The target is a bacterial hemoglobin.

Target sequence: MRELAPEDEIYARIGEEGFARLVAAFYRRVFDDDILGPMYPRHDMAGAEARLRDFLVGRFGGPQRYIAQRGHPRLRARHMPFKLDLRARDRWVALMEAALAEVQLEPGSAATLRGFFADTATFLMNSG

Starting minibinder: MTEVQEYVVELLREALKGNKSARALADALGMLWALGFIKYEEIDEYERIVREELRGFFEEYGEEREERVKEAFSLLRRWLQ

Computed backbone of the complex, before any changes:
Amino acid sequence: MRELAPEDEIYARIGEEGFARLVAAFYRRVFDDDILGPMYPRHDMAGAEARLRDFLVGRFGGPQRYIAQRGHPRLRARHMPFKLDLRARDRWVALMEAALAEVQLEPGSAATLRGFFADTATFLMNSG
Amino acid sequence: MTEVQEYVVELLREALKGNKSARALADALGMLWALGFIKYEEIDEYERIVREELRGFFEEYGEEREERVKEAFSLLRRWLQ
Repeated sequence: MRELAPEDEIYARIGEEGFARLVAAFYRRVFDDDILGPMYPRHDMAGAEARLRDFLVGRFGGPQRYIAQRGHPRLRARHMPFKLDLRARDRWVALMEAALAEVQLEPGSAATLRGFFADTATFLMNSG
Repeated sequence: MTEVQEYVVELLREALKGNKSARALADALGMLWALGFIKYEEIDEYERIVREELRGFFEEYGEEREERVKEAFSLLRRWLQ
């Protein structure tokens, strides 16, 4: 049994470095992925990584990083067909799970983050 | 409405029918922001559109659902500012 870390304690447990490692491991896989990679133009790769890292840091008990002041990179495609299809969702989940396995965060924190990502992926796909 | 705006309206409608919490709504919207589908400066516009488009839904399912939408957008702003 793995107890879930309280969401507001995760930043204290894994620090800035823990989120940075997780998100870097995730996007390293995303940018090479045949389904997800094409969704990100090359010039936005560092921006995509920073957005997710800063969102998670703020969401899980860390500081707000003035995200609005940095500008908000857009996907290069003007308005991709807005369809988070089943293949993209499944791939997103698989790559995040692989990233979590790689970075070996404190077990309670990893469990809470895993649940958050699974719930969010399911939620976004049930809109349609 | 744009395709993204329509998606967000329907996303929140279905989530509210499924009795999802304000935090769950905010988590989904935050991920849409992180993925690049919505911009921070558009957040007020998204809330306005959702509350307008779901007015009949709130009349049918109760005003508590609208309060949940307002709370979700408040949480989102706090996280992203």

Nothing here was measured: every structure and every effect on binding is a computed prediction.

## Step 1: M31H

Which way does M31H move binding?

Prediction: Downward. In binder helix 2, M31 nestles among the target's L52, F55, W92, F116 and T120. Histidine reaches target L124 but loses L52 and F55, and new contacts from binder A34 and L35 don't compensate. This greasy pocket probably prefers flexible methionine to a polar ring. The starting design remains the incumbent, the best so far.

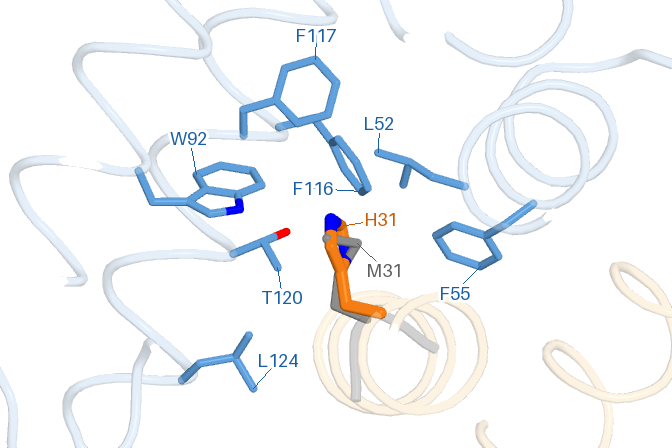
M31H near target L52, F55, W92 and F116, with the old side chain gray, the new one orange and target residues blue. Each close-up shows one of several predicted models, with close polar atoms joined by dashes; the text counts only contacts that most of the models share.

## Step 2: K39H and R78K

Would the binder bind better or worse after K39H and R78K?

Prediction: Neither, so the incumbent stays. The binder's loop residue K39 sits near target R74, another positive charge. Histidine should ease that repulsion and rests against target H72 and R74, yet the pair brings no gain. In helix 4, either side chain at 78 only grazes target Q64.

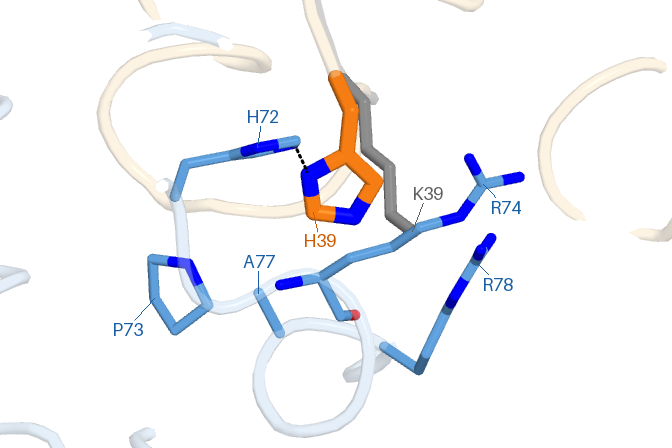
K39H beside target H72 and R74.

## Step 3: L11Q

Does L11Q make the binder less sticky?

Prediction: No, about equally sticky. In binder helix 1, L11 lies against target F123 and L124. Glutamine keeps only F123, suggesting that this position's contact with L124 is dispensable. The swap is not kept.

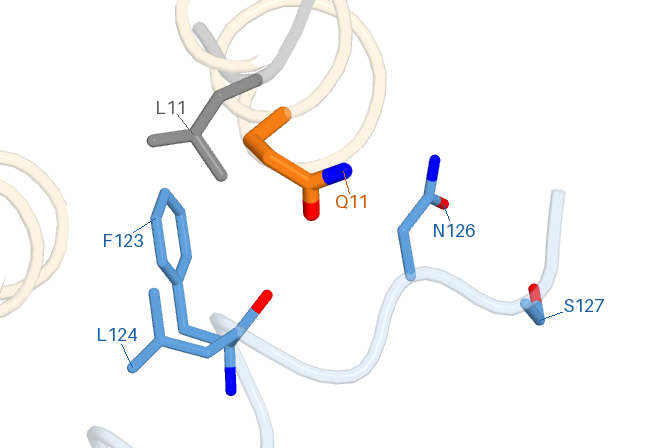
L11Q beside target F123 and L124.

## Step 4: W33E

Does W33E tighten or loosen binding?

Prediction: Seemingly neither. The binder's W33, in helix 2, leans on target R51 and F55, whereas glutamate finds no lasting partner. The big ring apparently adds little net benefit despite its contacts, though it stays in the incumbent.

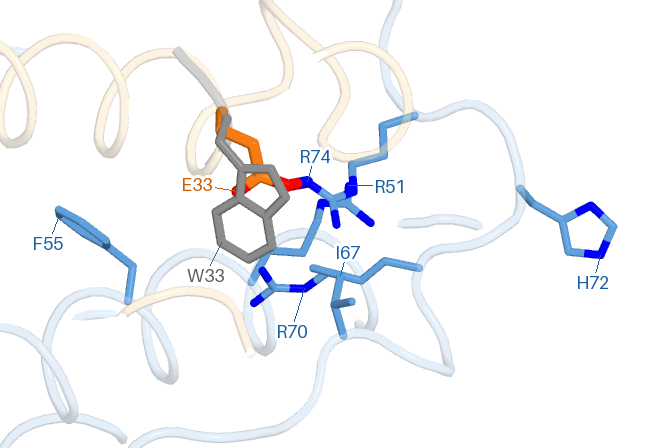
W33E near target R51 and F55.

## Step 5: D27Y and F37L

Will D27Y and F37L let the binder engage more strongly?

Prediction: No, far less strongly, and both are dropped. Binder D27, in helix 2, forms a salt bridge with target R59 and touches F116, while the loop's F37 meets target L75, F82 and L84. The variant cannot be placed reliably, so its contacts are unknown. Losing the charge, the loop's aromatic ring or both could be responsible.

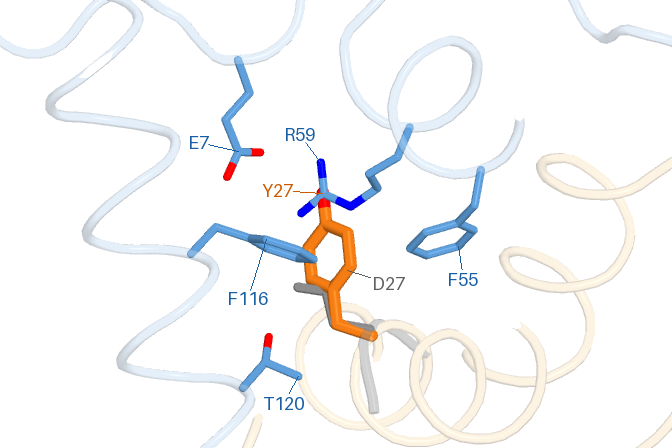
D27Y laid onto the earlier design's pose, near target R59 and F116.

## Step 6: R23Q and L35M

In which direction do R23Q and L35M shift binding?

Prediction: No real shift, and neither is kept. Both sit in binder helix 2. Glutamine removes a like charge beside target R59 but gives up most of that contact. L35 only skims target Y27, Y40, L75 and W92, while methionine settles against W92. These effects may be small or may cancel.

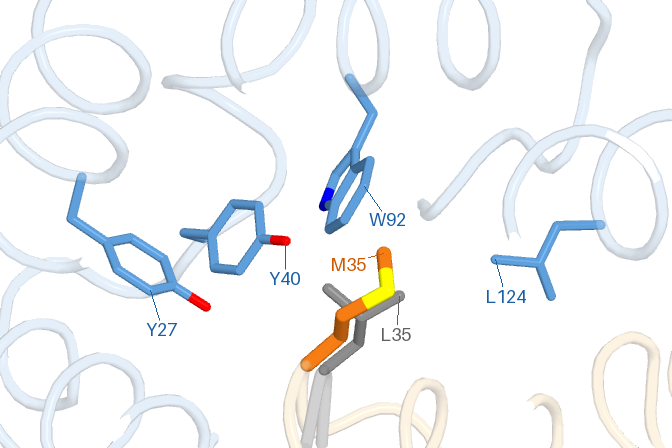
L35M among target Y27, Y40 and W92.

## Step 7: E3R

Is binding better or worse after E3R?

Prediction: It should be similar. E3, in binder helix 1, has no stable target contact, and arginine merely brushes target A77. The position seems too peripheral for a charge reversal to matter, and E3 stays.

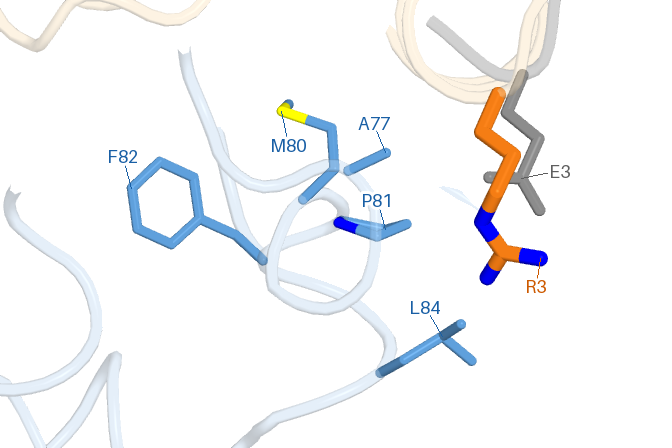
E3R near target A77 and M80.

## Step 8: W33Y

Does the binder become less sticky with W33Y?

Prediction: No, stickier, and this variant becomes the incumbent. Tyrosine keeps helix 2's contact with target R51 but lets go of F55, and binder F37 loses target F82. A smaller ring may fit more comfortably while retaining packing that glutamate lacks, but the contacts alone don't explain the gain.

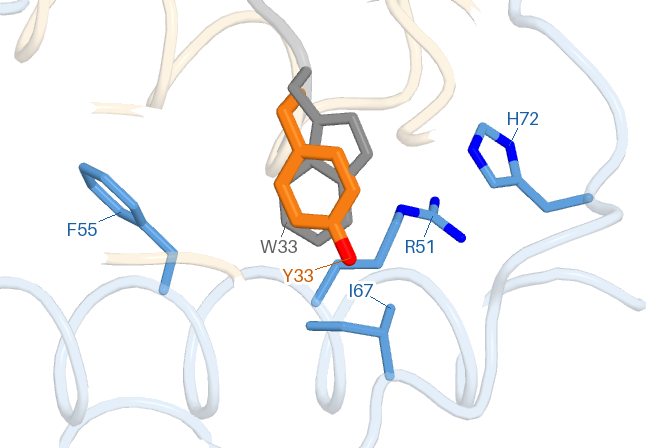
W33Y beside target R51 and F55.

## Step 9: A15Y and I38S

With A15Y and I38S, is binding tightened or loosened?

Prediction: Loosened, by the look of it, so both are discarded. Binder A15, in helix 1, touches target F123, a contact tyrosine fails to keep. Loop position 38 has no steady partner before or after. The binder shifts, bringing L35 against target F26, Y40 and W92 while shedding contacts with M80, F123 and L75. Tyrosine may be too bulky, or isoleucine may support the loop.

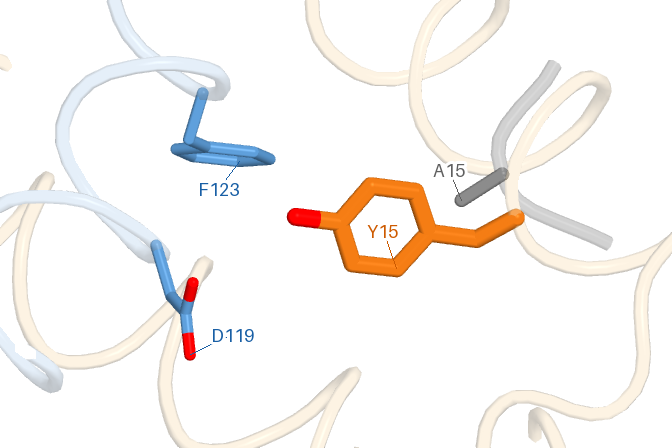
A15Y near target D119 and F123.

## Step 10: Y40P

Will Y40P in the binder strengthen its hold?

Prediction: No, the hold weakens, and tyrosine stays. Binder Y40, in helix 3, rests on target R70, while proline makes no lasting contact. The lost packing, or proline's restricted backbone, probably outweighs any relief as binder K39 parts from target R74.

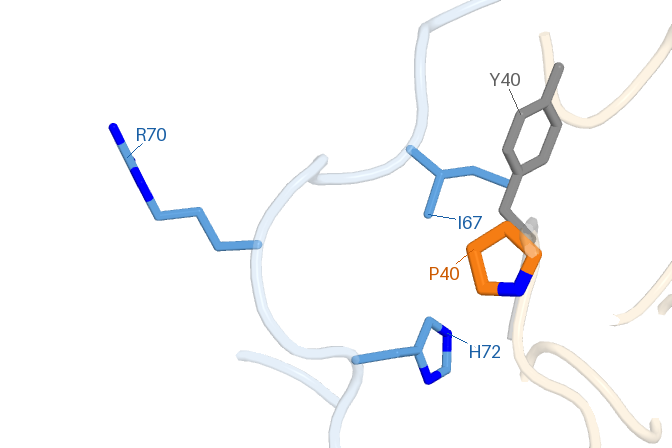
Binder Y40P near target I67, R70 and H72.

## Step 11: Q81S

Does Q81S send binding up or down?

Prediction: Neither way. Q81, the binder's last residue, lies against target Q64, and the shorter serine only brushes Q64 and R65. Packing at this chain end seems to count for little. The incumbent is unchanged.

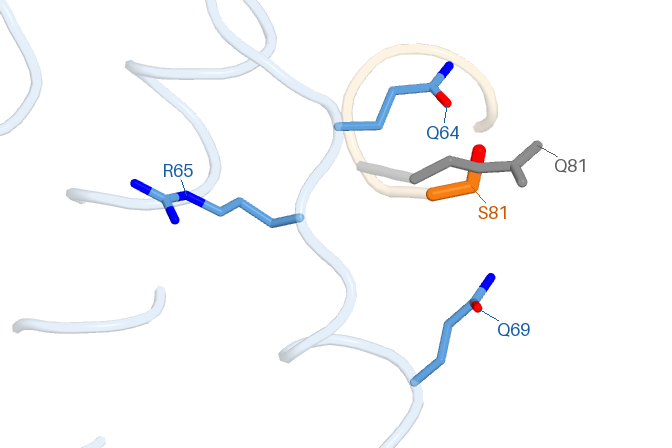
Q81S beside target Q64 and R65.

## Step 12: Y46F

After Y46F, would the binder hold the target better or worse?

Prediction: Much the same, so Y46 stays. Neither ring at this spot in binder helix 3 holds a target contact, which may be why the hydroxyl is expendable. Elsewhere, binder Y7 trades target M80 for F82, and binder F37 leaves target L75, with no evident net cost.

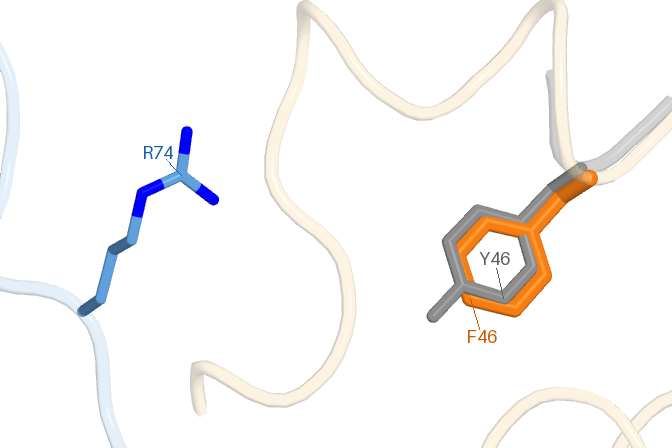
Y46F shown with target R74.

## Step 13: L80A

Is the L80A variant less sticky?

Prediction: Yes, far less sticky, and it is set aside. Binder L80, in helix 4, presses on target F55, which alanine no longer reaches. Binder Y7 also loses target M80, although F37 regains target F82. Leucine probably shields a hydrophobic patch from water and may brace the binder's own fold.

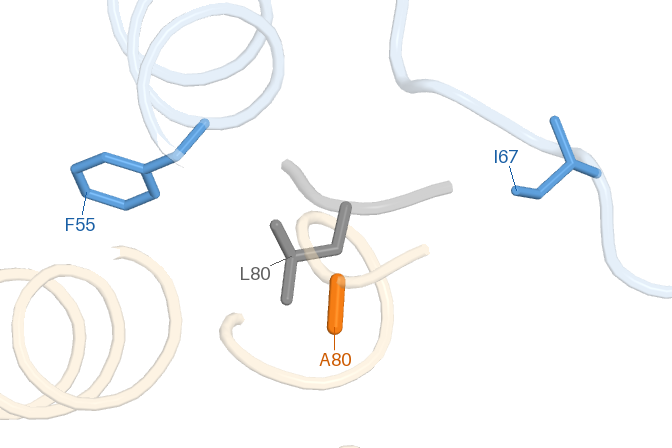
L80A near target F55 and I67.

## Step 14: V4E and L35E

Do V4E and L35E tighten or loosen the grip?

Prediction: They appear to tighten it, and both join W33Y in the incumbent. In binder helix 1, V4 touches target M80; glutamate instead lies along R76 and A77 and hydrogen-bonds to A77's backbone.

In helix 2, the loosely engaged L35 becomes a glutamate that hydrogen-bonds to target Y40 and W92 and fits against Y40, M80 and F82. Tyrosine and tryptophan both carry hydrogen-bond donors, which may explain how an acid suits this aromatic site. The backbones of binder Y33 and A34 also gain hydrogen bonds to target R51, while Y7, A34 and F37 lose some hydrophobic packing. Since the swaps arrive together, neither gets individual credit.

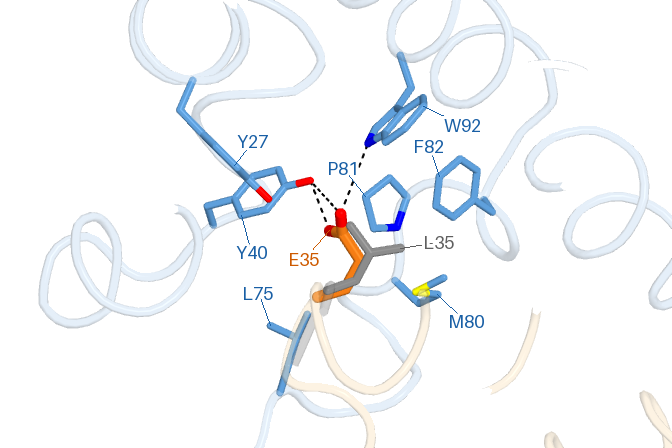
L35E among target Y40, M80, F82 and W92.

## Step 15: G36L and W79S

Will G36L and W79S make the binder engage more strongly?

Prediction: No, much less strongly, and neither survives. The binder's loop residue G36 makes a backbone-to-backbone hydrogen bond with target L75; leucine loses it and only grazes R51 and M80. In helix 4, W79 covers target F55, G58 and R59, a surface serine hardly reaches. The loop may need glycine's flexibility, the patch may need a broad ring, or both.

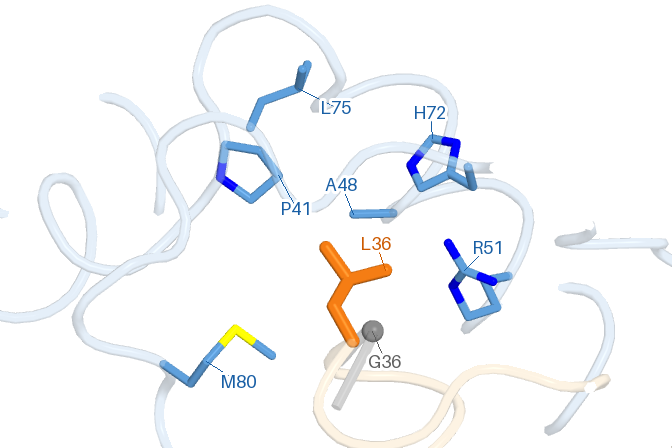
G36L near target R51, L75 and M80.

## Step 16: Q81S revisited

Which way does Q81S move binding in the current incumbent?

Prediction: No directional change. The binder's terminal glutamine now just skims target Q64, R65 and Y66. With serine, its backbone hydrogen-bonds to that of Y66, and binder Y7 regains target M80. A bond at a chain end may merely replace one with water. Q81 stays.

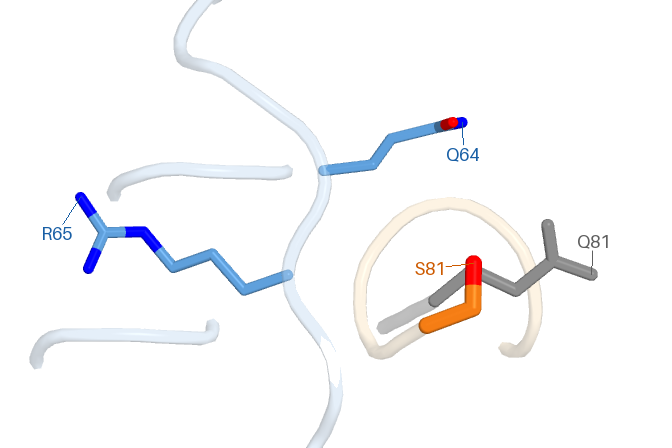
Q81S near target Q64 and R65.

## Step 17: Y33W and F37Y

Would the binder fare better or worse with Y33W and F37Y?

Prediction: Worse, apparently, so the incumbent stands. In helix 2, tryptophan recovers target F55 but forfeits the backbone hydrogen bond to R51. In the loop, tyrosine keeps target M80, loses A77 and gains a backbone hydrogen bond to R74. Binder W79 and L80 also slip off target G58 and F55, respectively. Step 8 makes tryptophan a suspect, but F37Y may contribute.

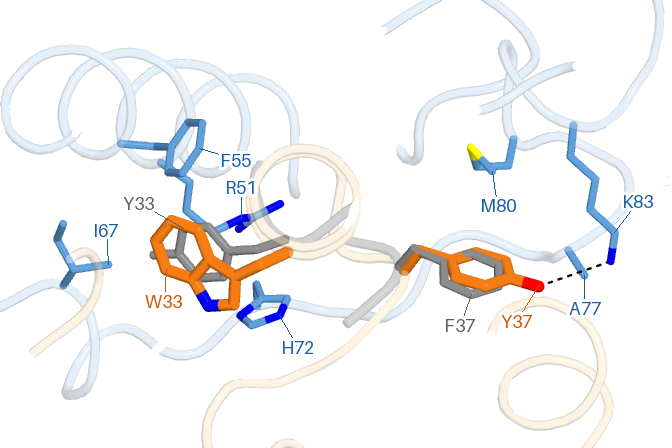
F37Y and Y33W with target R51, F55, A77 and M80.

## Step 18: Y40P revisited

Does Y40P make the current incumbent less sticky?

Prediction: Yes, less sticky, and the swap is dropped. Binder Y40 now leans on target Y66, and proline again finds no stable partner. Binder F37 gains a backbone hydrogen bond to target R74, but W79 loses target G58 and L80 loses target F55. Proline in helix 3 may therefore disturb helix 4 as well.

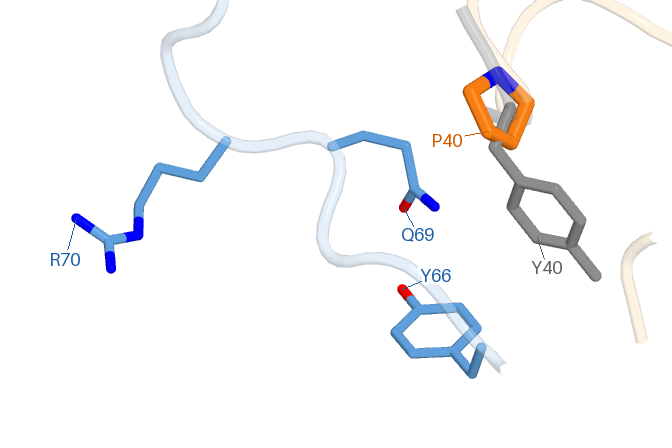
Binder Y40P near target Y66, Q69 and R70.

## What this target wants

The best design carries V4E, W33Y and L35E. It is predicted to bind far better than the start, with a confidently modelled interface.

Final sequence: MTEEQEYVVELLREALKGNKSARALADALGMLYAEGFIKYEEIDEYERIVREELRGFFEEYGEEREERVKEAFSLLRRWLQ

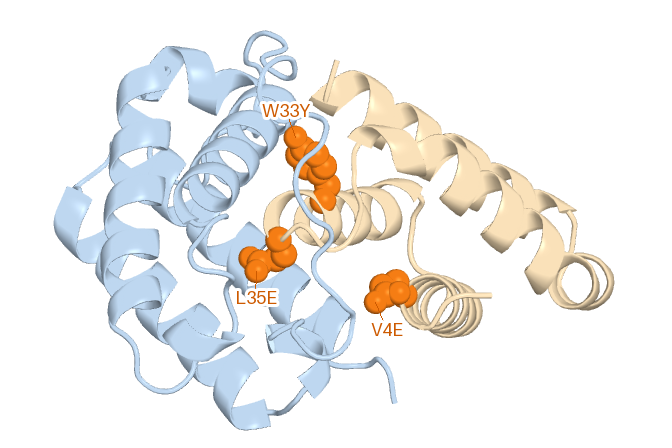
The final complex, with the target pale blue, the binder pale orange and the side chains changed from the start as orange spheres.

The predictions favor a hydrophobic center: flexible binder M31 in the pocket formed by target L52, F55, W92 and F116, and a full-sized nonpolar L80 against target F55. Binder L11, A15 and A28 gather around target F123, though position 11 tolerates glutamine. Tyrosine is the best residue tried at binder 33, beside target R51, and beats proline at binder 40.

They also favor well-placed polar partners. Binder E4 and E35, tested only together, hydrogen-bond to the target's A77 backbone and to its Y40 and W92, respectively. Other paired swaps argue for keeping binder D27 opposite target R59, G36 beside target L75, and W79 over target F55 and R59, without proving each one's role.

The changes to avoid, going by the predictions, are histidine at binder 31, proline at 40 and alanine at 80, along with the pairs D27Y/F37L, G36L/W79S, A15Y/I38S and Y33W/F37Y. The swaps tried at binder 3, 46 and 81 are expected to make little difference.